Biochemist: The target is a bacterial deazaflavin-dependent oxidoreductase of the nitroreductase family. What is its site like?

Target sequence: MAMAKLKRALEEVEITVTGRRSGRDRSLLVWFVQEDDRLFLLPLKGTDTEWYRNVLKTPTIRLAAGGAEATATATPTTDPARVSEVVEKFRTKHGADVARYYEKFDAAVEVPLA

Starting minibinder, 75 residues: SRARREFLERAFKELREKLKEKGYSDEEINEIIDFLKEGEKKGSRDSVRDKLRELGKKYIQVIEPASEILLDEPD

A model of the two together, with the target as the first chain:
Amino acid sequence: MAMAKLKRALEEVEITVTGRRSGRDRSLLVWFVQEDDRLFLLPLKGTDTEWYRNVLKTPTIRLAAGGAEATATATPTTDPARVSEVVEKFRTKHGADVARYYEKFDAAVEVPLA
Amino acid sequence: SRARREFLERAFKELREKLKEKGYSDEEINEIIDFLKEGEKKGSRDSVRDKLRELGKKYIQVIEPASEILLDEPD
Repeated sequence: MAMAKLKRALEEVEITVTGRRSGRDRSLLVWFVQEDDRLFLLPLKGTDTEWYRNVLKTPTIRLAAGGAEATATATPTTDPARVSEVVEKFRTKHGADVARYYEKFDAAVEVPLA
Repeated sequence: SRARREFLERAFKELREKLKEKGYSDEEINEIIDFLKEGEKKGSRDSVRDKLRELGKKYIQVIEPASEILLDEPD
């Protein structure tokens, strides 16, 4: 519910994940799309993305944007149909930059916020 | 460490290439890269993240690629 104040006008969220080898917090800014109580993330380098690989081991993720914070359990997927749905959400919000910046579309992450 | 320096060298090269694809001029790219390198010289991920947020006030479309390229280092 705290993340319900993150609206479509915001472009980035700070995610914090747990390093799969070090156990240390790893924080970075990423694009997101939010629909209702679900937040969607696309890893820049698909399954080769380090924060994605960290989520595979420890799916707990902290999210921060606009003064709001939440801790949730990420749901990674490599199902082509599900990934394509998330890519389309990103193209709708962020436009042509999605095709220009992302190396491949073989993974996505859904984060239920409620 | 040597691995971190090698990672950052590749990361800044990658970022420069992506900014060129986005249509930034060489002067704009140099400004962006130099600004981010100031944060990296302090050796803190918080310093780079803070520089990224400041950069976004002028170059809002740079934050996502720069963050994932520079801050998503191997664990």

Structural biologist: The site centers on the target strand from R26 to W31, flanked by loops and by helices bearing W51 and Y101. The binder lays helix 4 and its tail across it. All structures and effects discussed here are a model's predictions, plausible but not verified by measurement.

Biochemist: What does the first step, E64->A in the binder, do?

Structural biologist: It is predicted to improve binding greatly and becomes the template, the best design so far, on which the next mutation is made. This helix 4 glutamate touches target W31 and hydrogen-bonds to Y102. Alanine gives up that bond but sits against both V30 and W31, and binder P65 and I69 gain contacts, suggesting that a small side chain lets the helix settle closer.

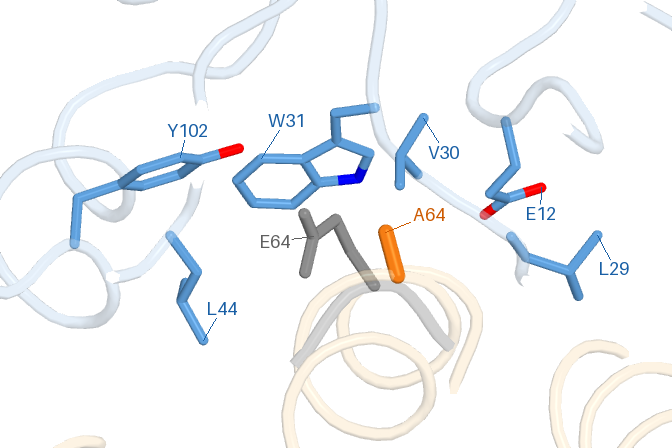
E64->A beside target V30, W31 and Y102, with the old side chain gray, the new one orange and target residues blue. These views use one predicted model apiece and draw its polar contacts as dashes; the text goes by what most predictions agree on, which may be fewer bonds.

Biochemist: And D72->E, in the tail?

Structural biologist: That ranks worse, so aspartate stays. Both acids touch target L28 and hydrogen-bond to the backbone of E50 and W51, so the contacts leave the difference unexplained.

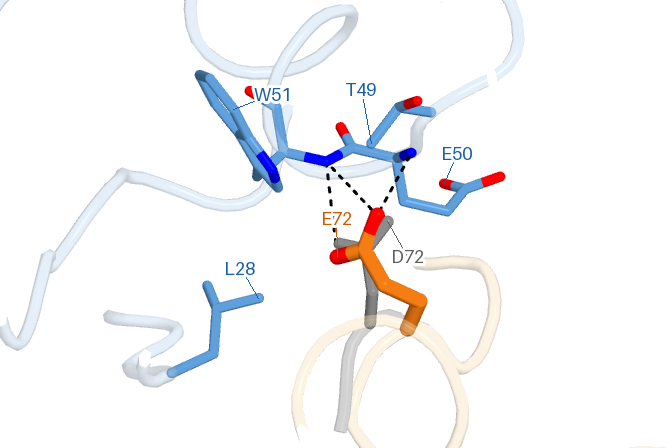
D72->E with target L28, E50 and W51.

Biochemist: What about P65->F with E68->L, both in helix 4?

Structural biologist: The pair is computed to be highly unfavorable. In the template, proline rests on target W31 and Y101, while glutamate hydrogen-bonds to W51 and the L44 backbone. Leucine cannot form those bonds, but the variant cannot be placed reliably, so its contacts and each mutation's share are unknown.

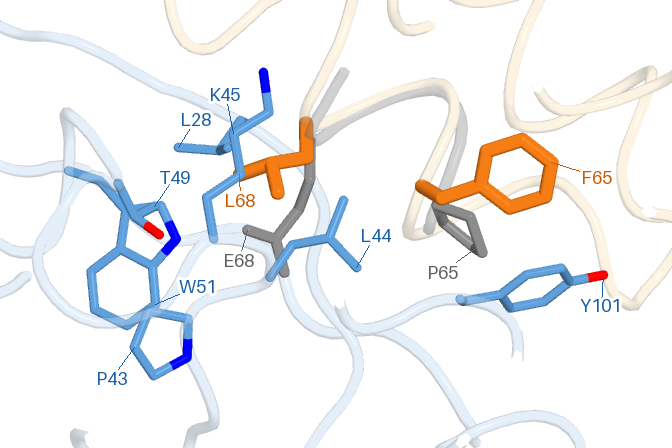
P65->F and E68->L with target L44, W51 and Y101.

Biochemist: How does Q61->D fare, in the loop before helix 4?

Structural biologist: It ranks better and is carried forward. Glutamine only grazes target W31, D97 and Y101. Aspartate lies near the like-charged D97, which would ordinarily repel it, so the gain has no evident explanation in the contacts.

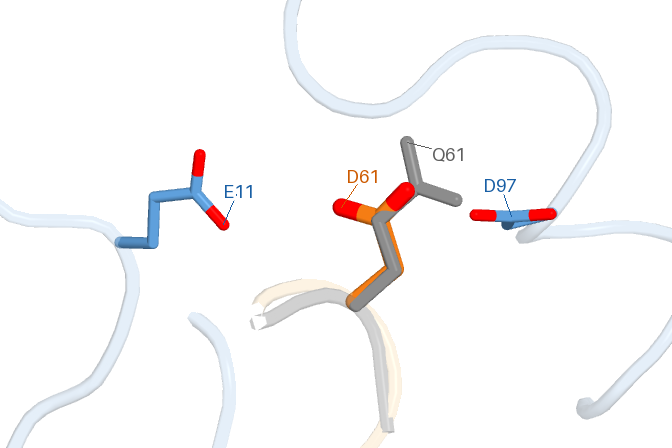
Q61->D with target E11 and D97.

Biochemist: Suppose R49->L in helix 3 is combined with P65->S.

Structural biologist: Together they are predicted to impair binding, and neither is kept. Leucine still meets target L29 but loses arginine's salt bridge to target E14. Serine leaves W31 and scarcely reaches Y101, the two target rings that proline lies against. Either loss could matter.

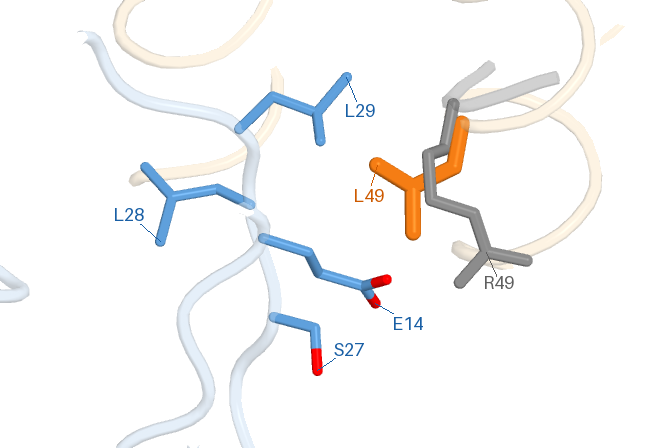
R49->L with target E14 and L29.

Biochemist: What happens when E73->R reverses a charge in the tail?

Structural biologist: The reversal is computed to be unfavorable. Glutamate forms a salt bridge with target R26, whereas arginine merely brushes target E50. Losing that charge pair is the likely cost, and the template keeps its glutamate.

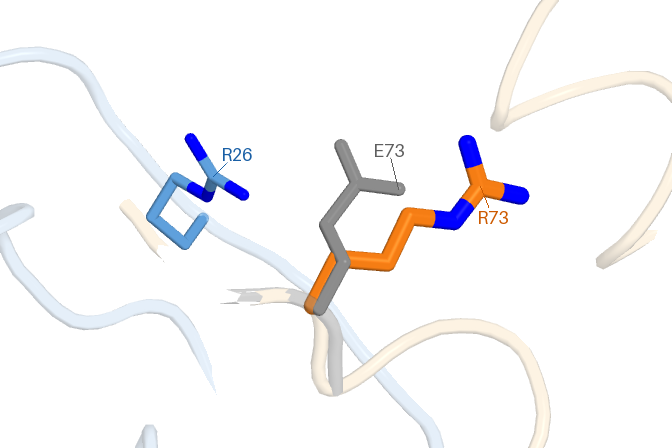
E73->R with target R26.

Biochemist: And I63->L, in helix 4?

Structural biologist: It ranks far worse and is dropped. Both isomers lie against target E12 and L29. They branch differently, but nothing in the contacts accounts for so large an effect.

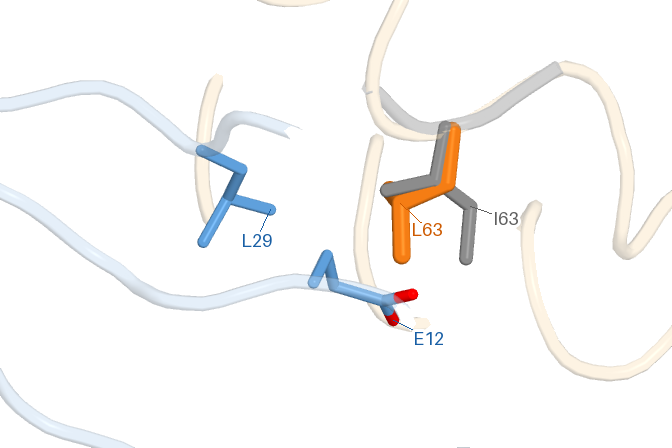
I63->L with target E12 and L29.

Biochemist: What comes of A64->Q together with P74->V in the tail?

Structural biologist: This step is predicted to diminish binding, so the template stands. Glutamine keeps target W31 but loses V30, and binder P65 comes off W31. Valine retains proline's contact with target E50 and adds R21. Crowding at binder position 64 would fit the earlier preference for alanine, though the pairing prevents a firm assignment.

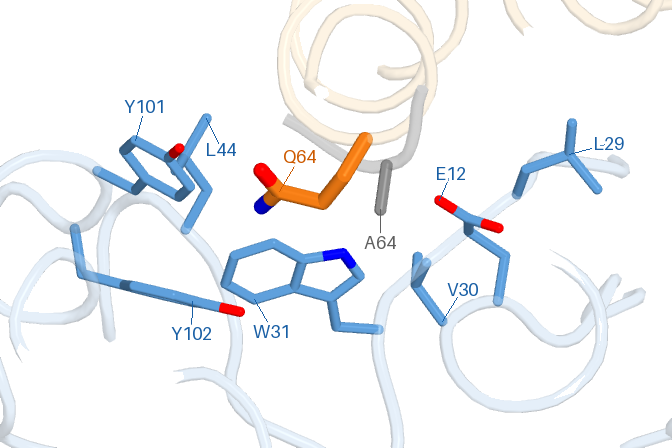
A64->Q with target V30, W31 and Y101.

Biochemist: Back in helix 3, how does R49->I do?

Structural biologist: It is predicted to boost binding and joins the template. Isoleucine forfeits the salt bridge to target E14 but touches S27 as well as L29, while binder R45 gains contact with target R26. Compact packing along the strand apparently outweighs the charge pair. That also casts suspicion on serine in the earlier R49->L and P65->S pair.

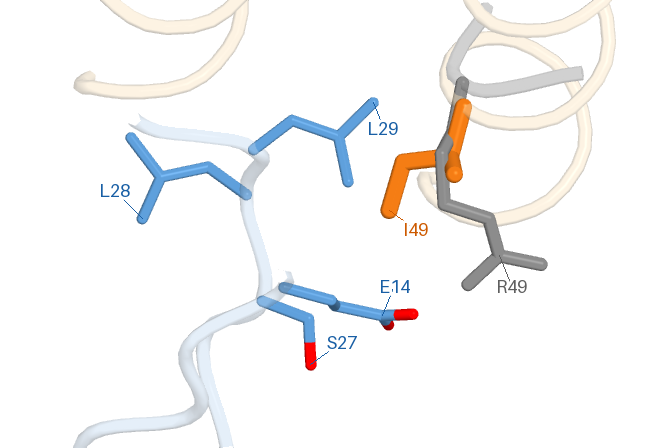
R49->I with target E14, S27 and L29.

Biochemist: What about D46->Q, also in helix 3, with I63->S?

Structural biologist: The combination is computed to be favorable, and both are carried forward. Glutamine removes a negative charge near target E14. Serine trades isoleucine's packing against target E12 and L29 for a hydrogen bond to E12, and binder D61 gains one to target Y101. Both mutations plausibly suit this acidic patch, but neither can be credited alone.

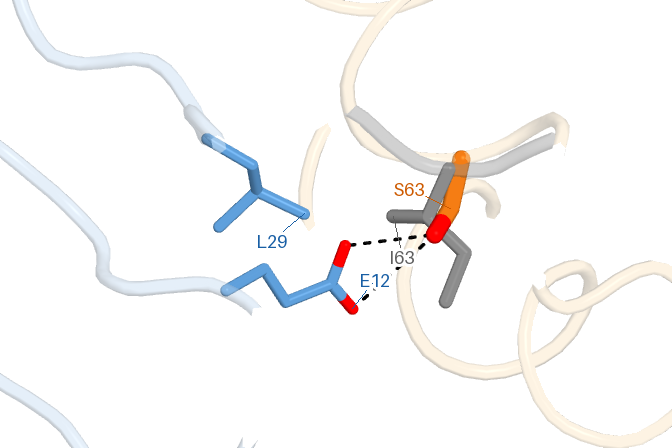
I63->S with target E12 and L29.

Biochemist: How does S67->V in helix 4 compare?

Structural biologist: It ranks far worse than the template. Serine nestles against target L29 and hydrogen-bonds to its backbone, while valine, with no hydroxyl, makes no lasting target contact. Binder R45 also loses its bond to the target S27 backbone, so the retained serine probably helps align the binder on the strand.

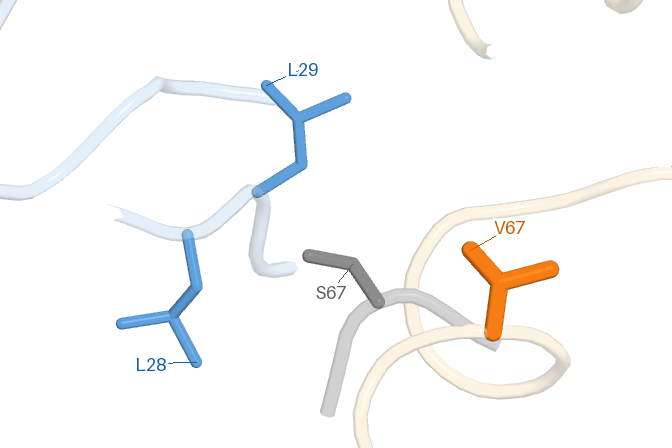
S67->V with target L28 and L29.

Biochemist: And two tryptophans, A64->W and D75->W?

Structural biologist: They are predicted to impair binding severely, and both are discarded. The binder's terminal aspartate hydrogen-bonds to the target backbone from R20 to S22 and to the S22 side chain, and pairs with R26. Tryptophan there has only a bond from its own backbone to S22. Binder W64 reaches more of the target than alanine, including L44, Y101 and Y102, but P65 loses target W31. Both crowding and the lost polar network may contribute.

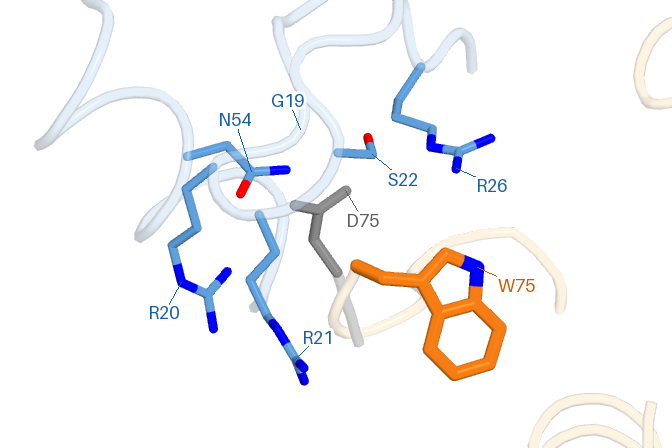
D75->W with target R20, R21, S22 and R26.

Biochemist: What does E68->Y do?

Structural biologist: It is computed to be strongly unfavorable, so glutamate remains. Tyrosine still hydrogen-bonds to target W51 and adds contacts with L28 and T49, but bonds to the backbone of L42 in place of L44. This pocket seems to prefer a carboxylate to a bulky ring, even one that touches more.

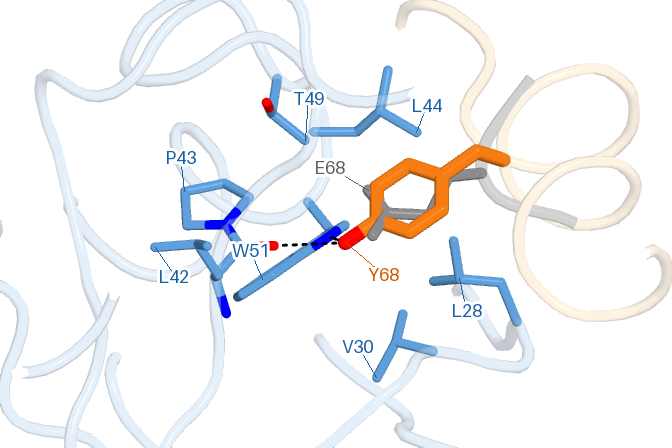
E68->Y with target L42, L44 and W51.

Biochemist: Take R45->L in helix 3 with D61->P.

Structural biologist: That variant ranks far worse and is set aside. Leucine removes a positive charge near target R26, but also arginine's hydrogen bond to the S27 backbone. Proline leans on target W31 and D97 without aspartate's bond to Y101. Each sacrifices a hydrogen bond, and their costs cannot be separated.

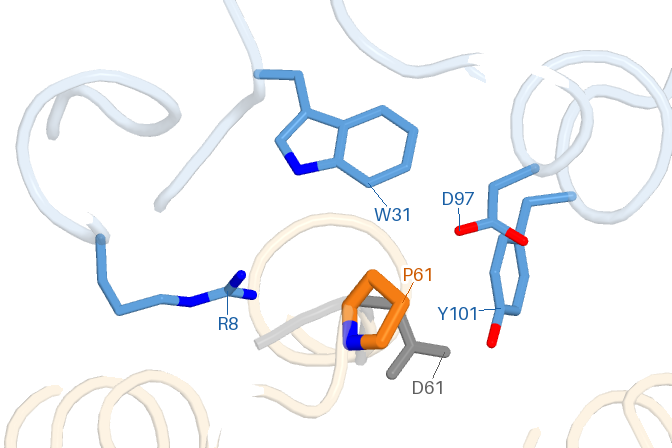
D61->P with target W31, D97 and Y101.

Biochemist: What about K22->M in helix 1 plus L52->Y in helix 3?

Structural biologist: They are predicted to diminish binding sharply, leaving the template unchanged. Methionine lies against target R100 and Y101 but lacks lysine's salt bridge to D97. Where leucine hardly reaches target L29, tyrosine contacts it and hydrogen-bonds to E12, yet binder R45 and I49 lose packing on the strand. The missing charge pair or a displaced helix 3 could be responsible.

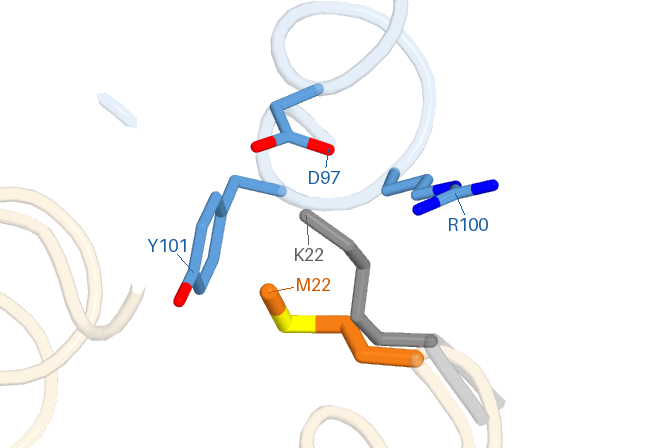
K22->M with target D97, R100 and Y101.

Biochemist: How does D61->M come out?

Structural biologist: It ranks worse, and aspartate is kept. Methionine touches target W31 and H94 but drops the Y101 hydrogen bond, and neighboring binder I60 loses target E11. Escaping the like charge of target D97 is apparently too little compensation.

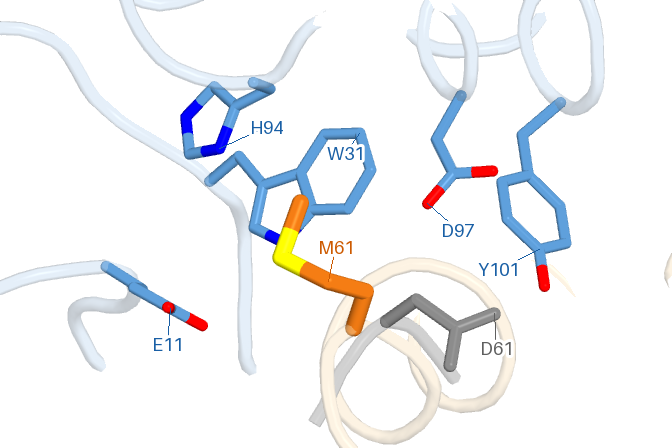
D61->M with target W31, H94, D97 and Y101.

Biochemist: And P65->M on its own?

Structural biologist: This mutation is predicted to impair binding and is not adopted. Methionine abandons proline's contacts with target W31 and Y101 and only skims L44, while binder K18 and K22 lose contacts too. Proline's compact ring seems to fit against the aromatic pair, consistent with the phenylalanine and serine variants.

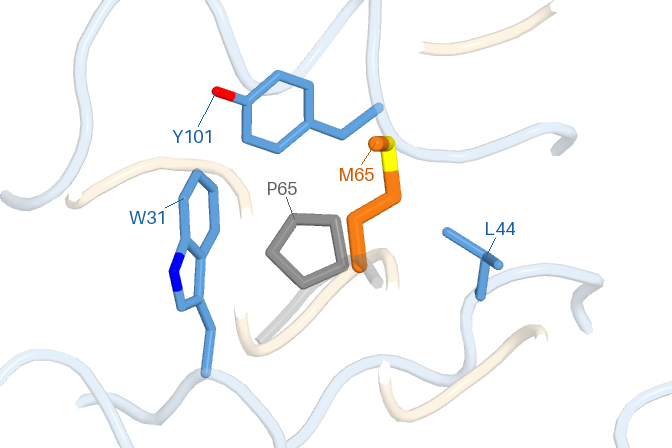
P65->M with target W31, L44 and Y101.

Biochemist: What does D72->N change?

Structural biologist: It ranks about the same, so the template stays. Asparagine keeps the hydrogen bond to the target E50 backbone but loses the one to W51. Given the result with glutamate, length may matter more than charge here.

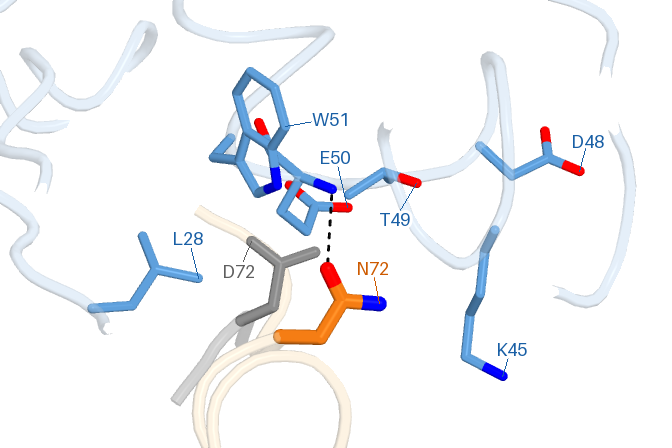
D72->N with target E50 and W51.

Biochemist: Which design is best overall?

Structural biologist: The one carrying D46->Q, R49->I, Q61->D, I63->S and E64->A. It ranks far better than the start, and its interface is predicted with confidence.

Its sequence: SRARREFLERAFKELREKLKEKGYSDEEINEIIDFLKEGEKKGSRQSVIDKLRELGKKYIDVSAPASEILLDEPD

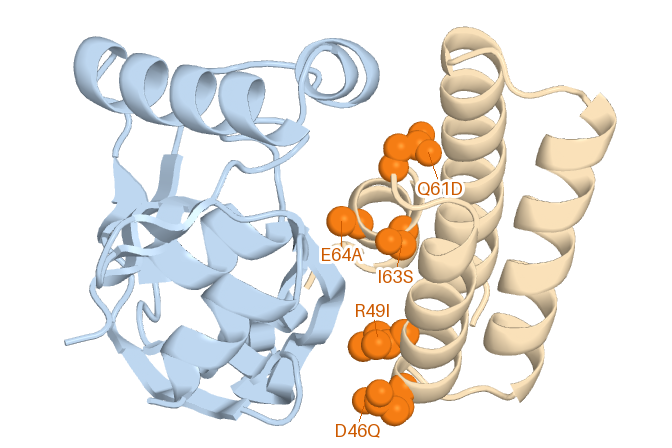
The whole final complex, with the target pale blue, the binder pale orange and side chains that differ from the start as orange spheres.

Biochemist: So what does this target want from a binder?

Structural biologist: The predictions favor compact side chains at the center: binder A64 against target V30 and W31, P65 against target W31 and Y101, and I49 over target S27 and L29. Around them, they favor polar groups that reach the target's backbone: binder S67 to L29, E68 to L44, a short aspartate or asparagine at 72 to E50, and probably D75 to the loop around R21 and R45 to S27.

Binder E73 is favored opposite target R26, as is aspartate at 61. On the evidence of paired mutations only, so are K22 opposite target D97 and neutral polar residues at 46 and 63 beside target E14 and E12.

They disfavor long side chains at binder position 64, replacing P65, leucine at 63, glutamate at 72, arginine at 73, and exchanging the polar anchors at 67 and 68 for greasy or bulky groups.